# Fitting a nanobody to the aromatic and acidic face of a cupin

A surface that mixes aromatic rings with acidic side chains asks two things of a binder: cover the rings, and leave the nearby charges with water or a polar partner. The site here, formed mostly by strands of an (S)-ureidoglycine aminohydrolase cupin domain-containing protein, is such a surface.

Target sequence: MSEIQVVEAPGADEIAEAKKWPTWDCEPSKFPWSYSQTETCYVLEGHVTVTPDGSQPVEIKAGQMATFPKGMKCTWEVHTYIKKHYNFE

Starting nanobody: EVQLVESGGGVVQPGGSLRLSCAASGFIFITRPMYWYRQAAGIERELIASIRSRGDAKYVDSVKGRFTISRDNSENTMYLQMNSLRAEDTGLYYCAAAERGGPLLPGEEPDYWGQGTLVTVSS

A model of the two together, with the target as the first chain:
């Protein structure tokens, strides 16, 4: 599986666990990214479009969790200030 | 061209204080996290403090409570206030930044480095 997985409405226990992870934030910008490890994140604020190379863009916004598979190359386009908790496997 | 220029290093006795400055140019300062690294003789550079674009600061345990990182976005300048200096704080202090916005993730290194400013703590 090399698709981005999005959970629109994660459960309270999943959110509580995610809030123990380190945070990352970013002002609006656009940049390439490569995943050497699978990342799971919970977005606290903001809105991003992540486009895997050769695939359809995926919108991710506050309140959602997303999983980015190891080996994926993509472009991040941060539309509004984003803040997330993240964990690498 | 990105330029990072450190200043404020010098010789100080244990227990003393110094304030380092990093003047930045060639990029949009207010959107970027900024970093202080230090390098003691014979050791790899180590991250000691970071400050995010919105002012959140982090420190390694060895400097917590003694060092304060800050930024002045109107002057494109980052600072490191160093108090209660110890002999083990001796080293070359670098400011650094990444080309990408957002904080460095584990395993990432900054893209841009200053030349360093020397801090010597000795009696």

All structures and binding effects below are computed, and would need confirming by experiment. Numbering runs sequentially along each chain, with no antibody scheme. Each mutant is compared with the parent sequence, meaning the best design so far.

## 1. R54M

R54M, in the binder's CDR2 loop, is expected to hurt badly. The arginine forms a salt bridge with target E27 and rests against target Y81. Methionine is long but uncharged, and the mutant has no reliable placement on the target.

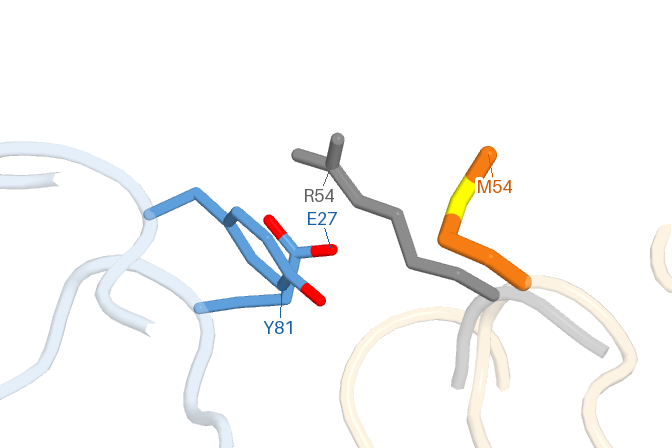
R54M overlaid on the parent pose, with the old side chain gray, the new one orange, and target E27 and Y81 blue. These views use one predicted model apiece and draw its polar contacts as dashes; the text goes by what most predictions agree on, which may be fewer bonds.

## 2. R54A

R54A is computed to be strongly unfavorable. A methyl group can neither pair with target E27 nor offer much surface to Y81, which may be why no convincing complex emerges.

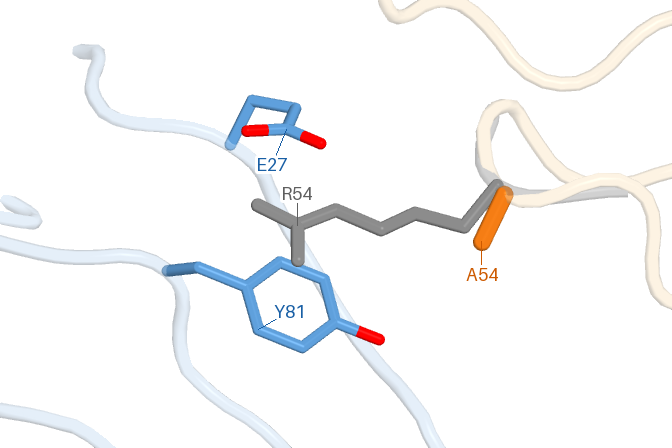
R54A overlaid on the parent pose, beside target E27 and Y81.

## 3. P103Y

P103Y, in CDR3, is predicted to stabilize the complex and joins the parent sequence. Proline's packing against target W24 goes, but the backbone hydrogen bond to W24 stays, and a new one links the binder's backbone to that of target D25. Binder S53 also meets target E27. Proline lacks an amide hydrogen, so the benefit may come from freeing the backbone to bond.

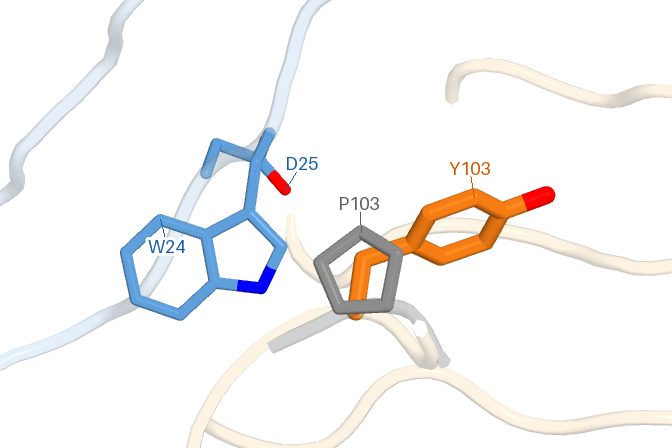
P103Y with target W24 and D25.

## 4. A98P

The predicted effect of A98P is positive, and it is carried forward. Neither residue, at the base of CDR3, holds a lasting contact with the target, so contacts do not explain the gain.

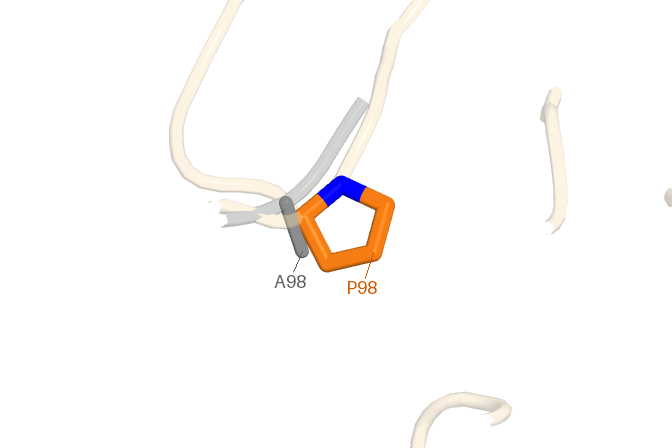
A98P, with no target residue near enough to draw.

## 5. R100H

R100H is far inferior by the score. This CDR3 arginine lies against target F31 and W33, and with histidine the binding mode becomes uncertain. A long side chain ending in a flat cation probably suits those rings better than a short, mostly neutral one.

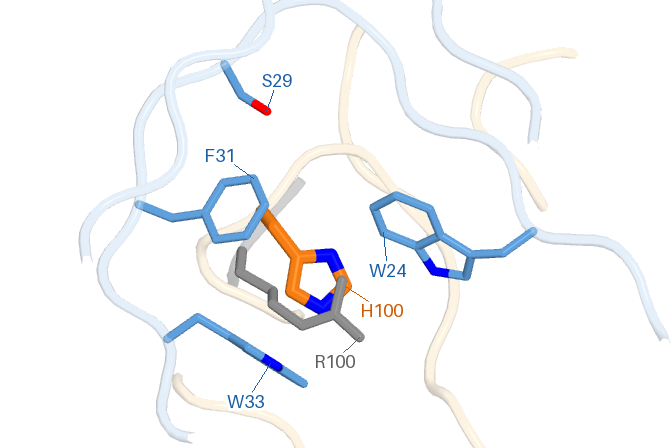
R100H among target W24, S29, F31 and W33.

## 6. G101E

G101E is predicted to destabilize the complex severely. The CDR3 glycine only grazes target W24, C26, S29 and F31, yet the mutant finds no dependable fit. There may be too little room for a charged side chain.

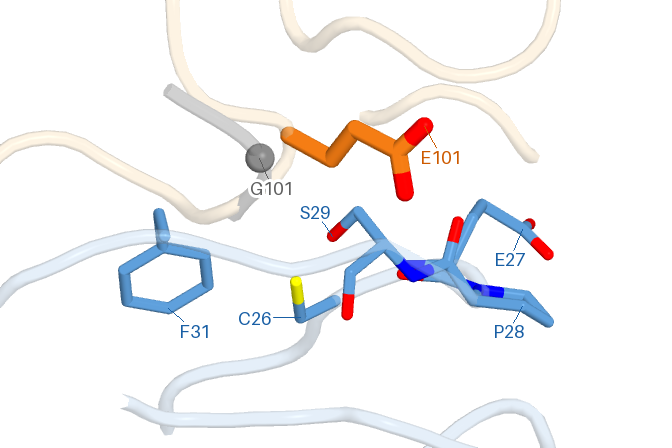
G101E overlaid on the parent pose, near target C26, E27, S29 and F31.

## 7. E108K

Reversing a CDR3 charge with E108K is expected to hurt greatly. Glutamate sits against target W33, while lysine leaves the docking unresolved. No salt bridge to the target is at stake, so the contacts explain little of the penalty's size.

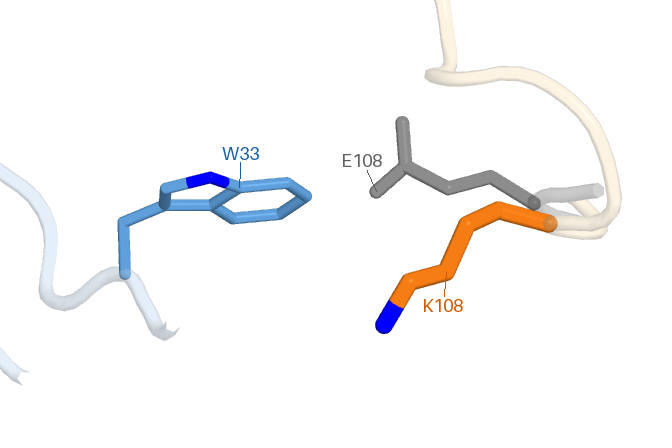
E108K overlaid on the parent pose, next to target W33.

## 8. R54L

R54L has a strongly negative predicted effect. Leucine could in principle cover target Y81, but it cannot replace the salt bridge to E27, and no trustworthy arrangement results.

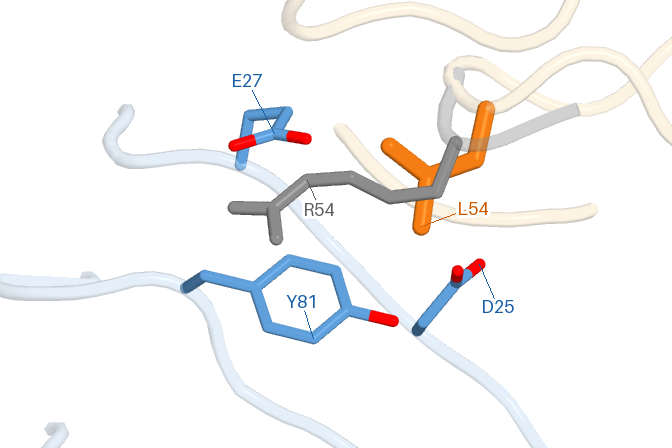
R54L with target D25, E27 and Y81.

## 9. G102K

G102K, in CDR3, is computed to be highly unfavorable. Glycine skims target W24, D25 and C26, whereas lysine brushes W24, Y86 and F88 in a shifted pose. Binder I28 and I30 pick up contacts, but T31 and S53 lose interactions with target E27, and binder R52 loses its hydrogen bond to the target's T23 backbone. The added bulk seems to push the nanobody out of place.

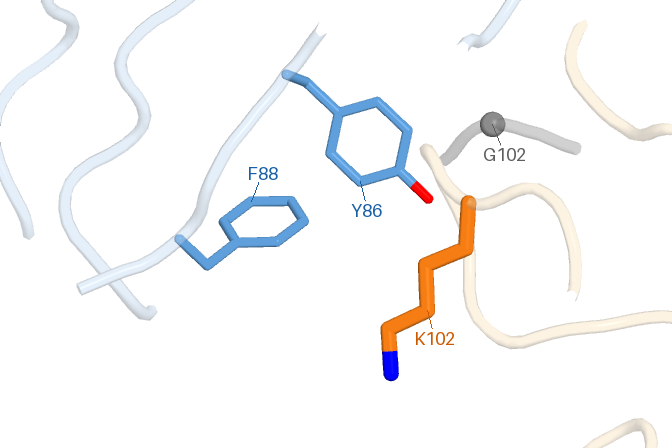
G102K near target Y86 and F88, with the parent overlaid on the new pose.

## 10. G102A

G102A is far inferior by the score. With just a methyl added beside target W24, D25 and C26, the nanobody has no well-defined position. Together with the lysine result, this suggests a need for glycine's small size or unusual backbone angles.

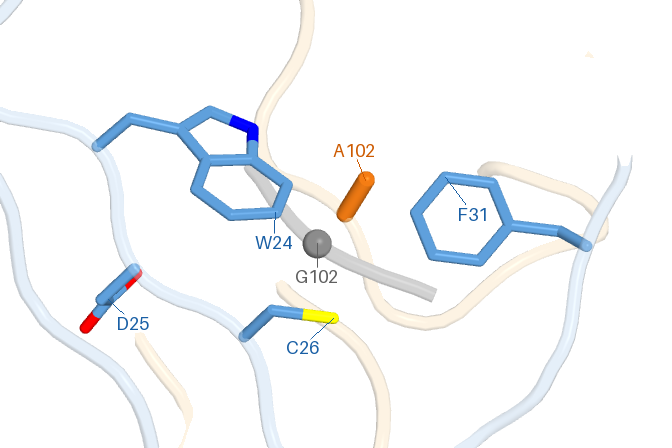
G102A overlaid on the parent pose, by target W24, D25, C26 and F31.

## 11. P106N

P106N is predicted to destabilize the complex substantially. The CDR3 proline leans on target Y86; asparagine keeps no regular contact, and the binder docks differently. Proline likely supplies both nonpolar surface and loop shape.

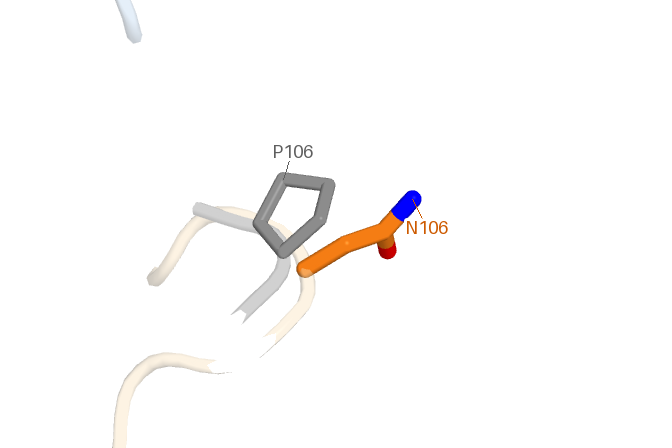
P106N with the parent overlaid on the new pose and no target residue close enough to draw.

## 12. R54F

R54F is expected to hurt considerably. A phenyl ring might stack on target Y81, but it offers E27 no countercharge, and the modelled placement becomes unreliable.

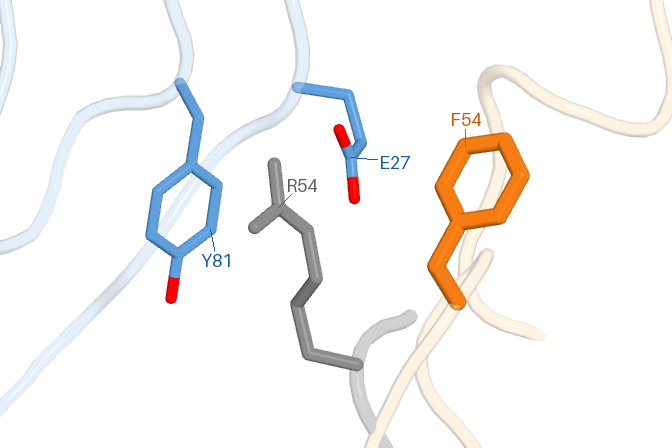
R54F beside target E27 and Y81.

## 13. P98L/Y103G

P98L/Y103G is superior by the score and becomes the parent sequence. Glycine keeps both backbone hydrogen bonds, to target W24 and D25, so they do not require the tyrosine ring. Binder residue 98 still has no persistent target contact. Elsewhere, binder P106 reaches target F88, while binder R52 comes near the like-charged target K83. Neither substitution can be credited alone.

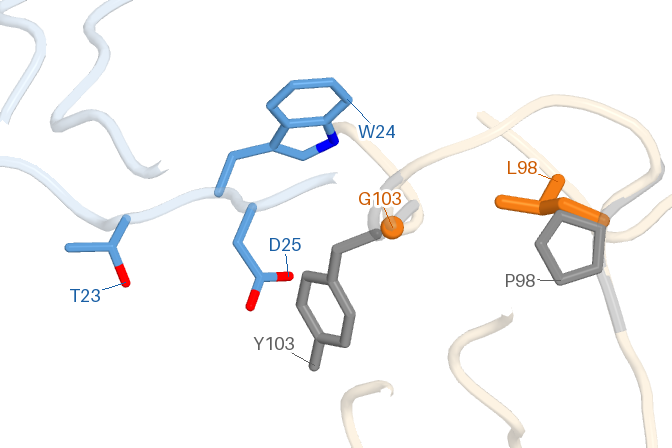
P98L/Y103G with target T23, W24 and D25.

## 14. R100W/G102H

The predicted effect of R100W/G102H is sharply negative. It removes the arginine from target F31 and W33 and puts a ring where even alanine fares poorly. No clear binding mode remains, and either substitution could be responsible.

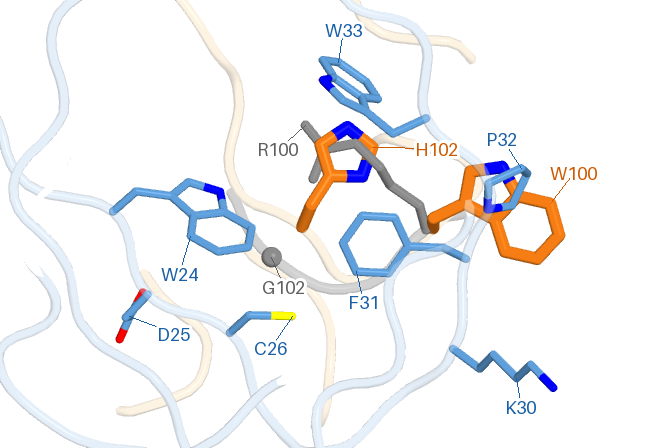
R100W/G102H amid target W24, D25, C26, F31 and W33.

## 15. R54K

R54K is computed to be unfavorable. Lysine preserves the salt bridge to target E27 and the contact with Y81, but binder P106 loses target F88 and binder E108 loses target W33. The penalty is milder than for the neutral replacements, suggesting that charge matters most and arginine's shape adds something more.

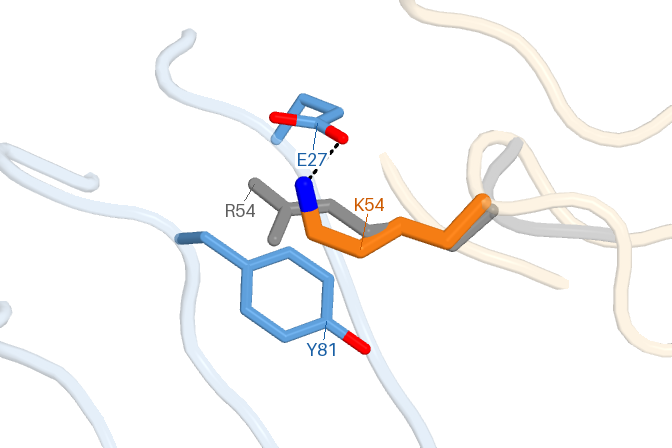
R54K with target E27 and Y81.

## 16. R100E/P106F

R100E/P106F is expected to hurt severely. In the parent, R100 covers target F31 and W33, and P106 covers target Y86 and F88; the mutant cannot be placed with confidence. An anion facing aromatic rings and a bulkier, looser loop are both plausible causes.

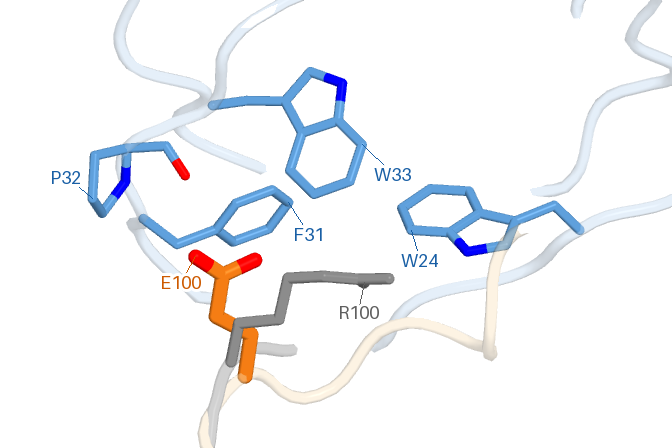
R100E from the double mutant, overlaid on the parent pose near target W24, F31, P32 and W33.

## 17. R52K/R100A

R52K/R100A is predicted to destabilize the complex greatly. R52, in CDR2, hydrogen-bonds to target T23 and forms a salt bridge with target D25. Lysine may not span that network, and alanine removes most of the surface that meets target F31 and W33. The docking becomes uncertain, and the two effects cannot be separated.

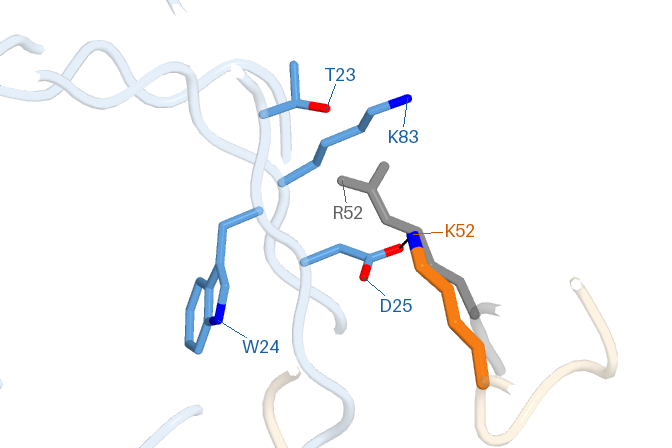
R52K from the double mutant, with target T23, W24, D25 and K83.

## 18. R54Y

R54Y is much inferior by the score. Tyrosine touches target E27 but gives up the salt bridge and the Y81 contact. Binder R52 now pairs with E27 and loses its hydrogen bonds to target T23, while binder T31 parts from E27. Recruiting another arginine apparently does not repay the loss.

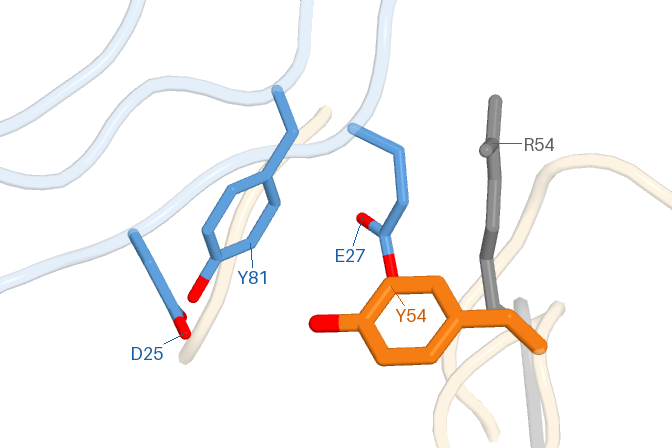
R54Y near target D25, E27 and Y81, with the parent overlaid on the new pose.

## What this target wants

The best design overall is mutant 13, which differs from the start by A98L/P103G. It is far superior to the start by the score, and its interface is predicted with confidence.

Final sequence: EVQLVESGGGVVQPGGSLRLSCAASGFIFITRPMYWYRQAAGIERELIASIRSRGDAKYVDSVKGRFTISRDNSENTMYLQMNSLRAEDTGLYYCAALERGGGLLPGEEPDYWGQGTLVTVSS

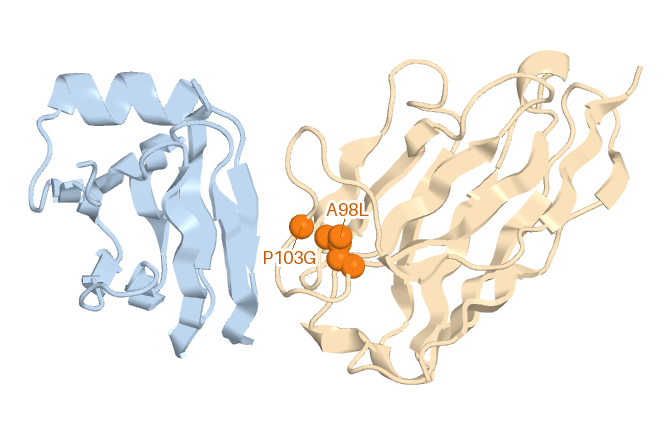
The final complex, with the target pale blue, the binder pale orange and side chains that differ from the start as orange spheres.

On the acidic side, the predictions favor arginines in CDR2: R54 for target E27 and Y81, and R52 for target T23 and D25, although R52 is never varied alone. Binder T31 and S53 add support around E27. At position 54, lysine is second best, and every neutral replacement tried is far worse.

On the aromatic side, they favor a closely fitted CDR3. Binder R100 lies on target F31 and W33, and binder E108 also meets W33. Nonpolar L105, untested here, contacts target W24, W33, Y86 and F88, with binder P106 sharing the last two.

The predictions also favor glycine at binder positions 101 and 102, and a residue at 103 whose backbone can pair with the target strand. They argue against proline at 103, side chains at 101 or 102, lysine at 108, and giving up R54, R100 or P106.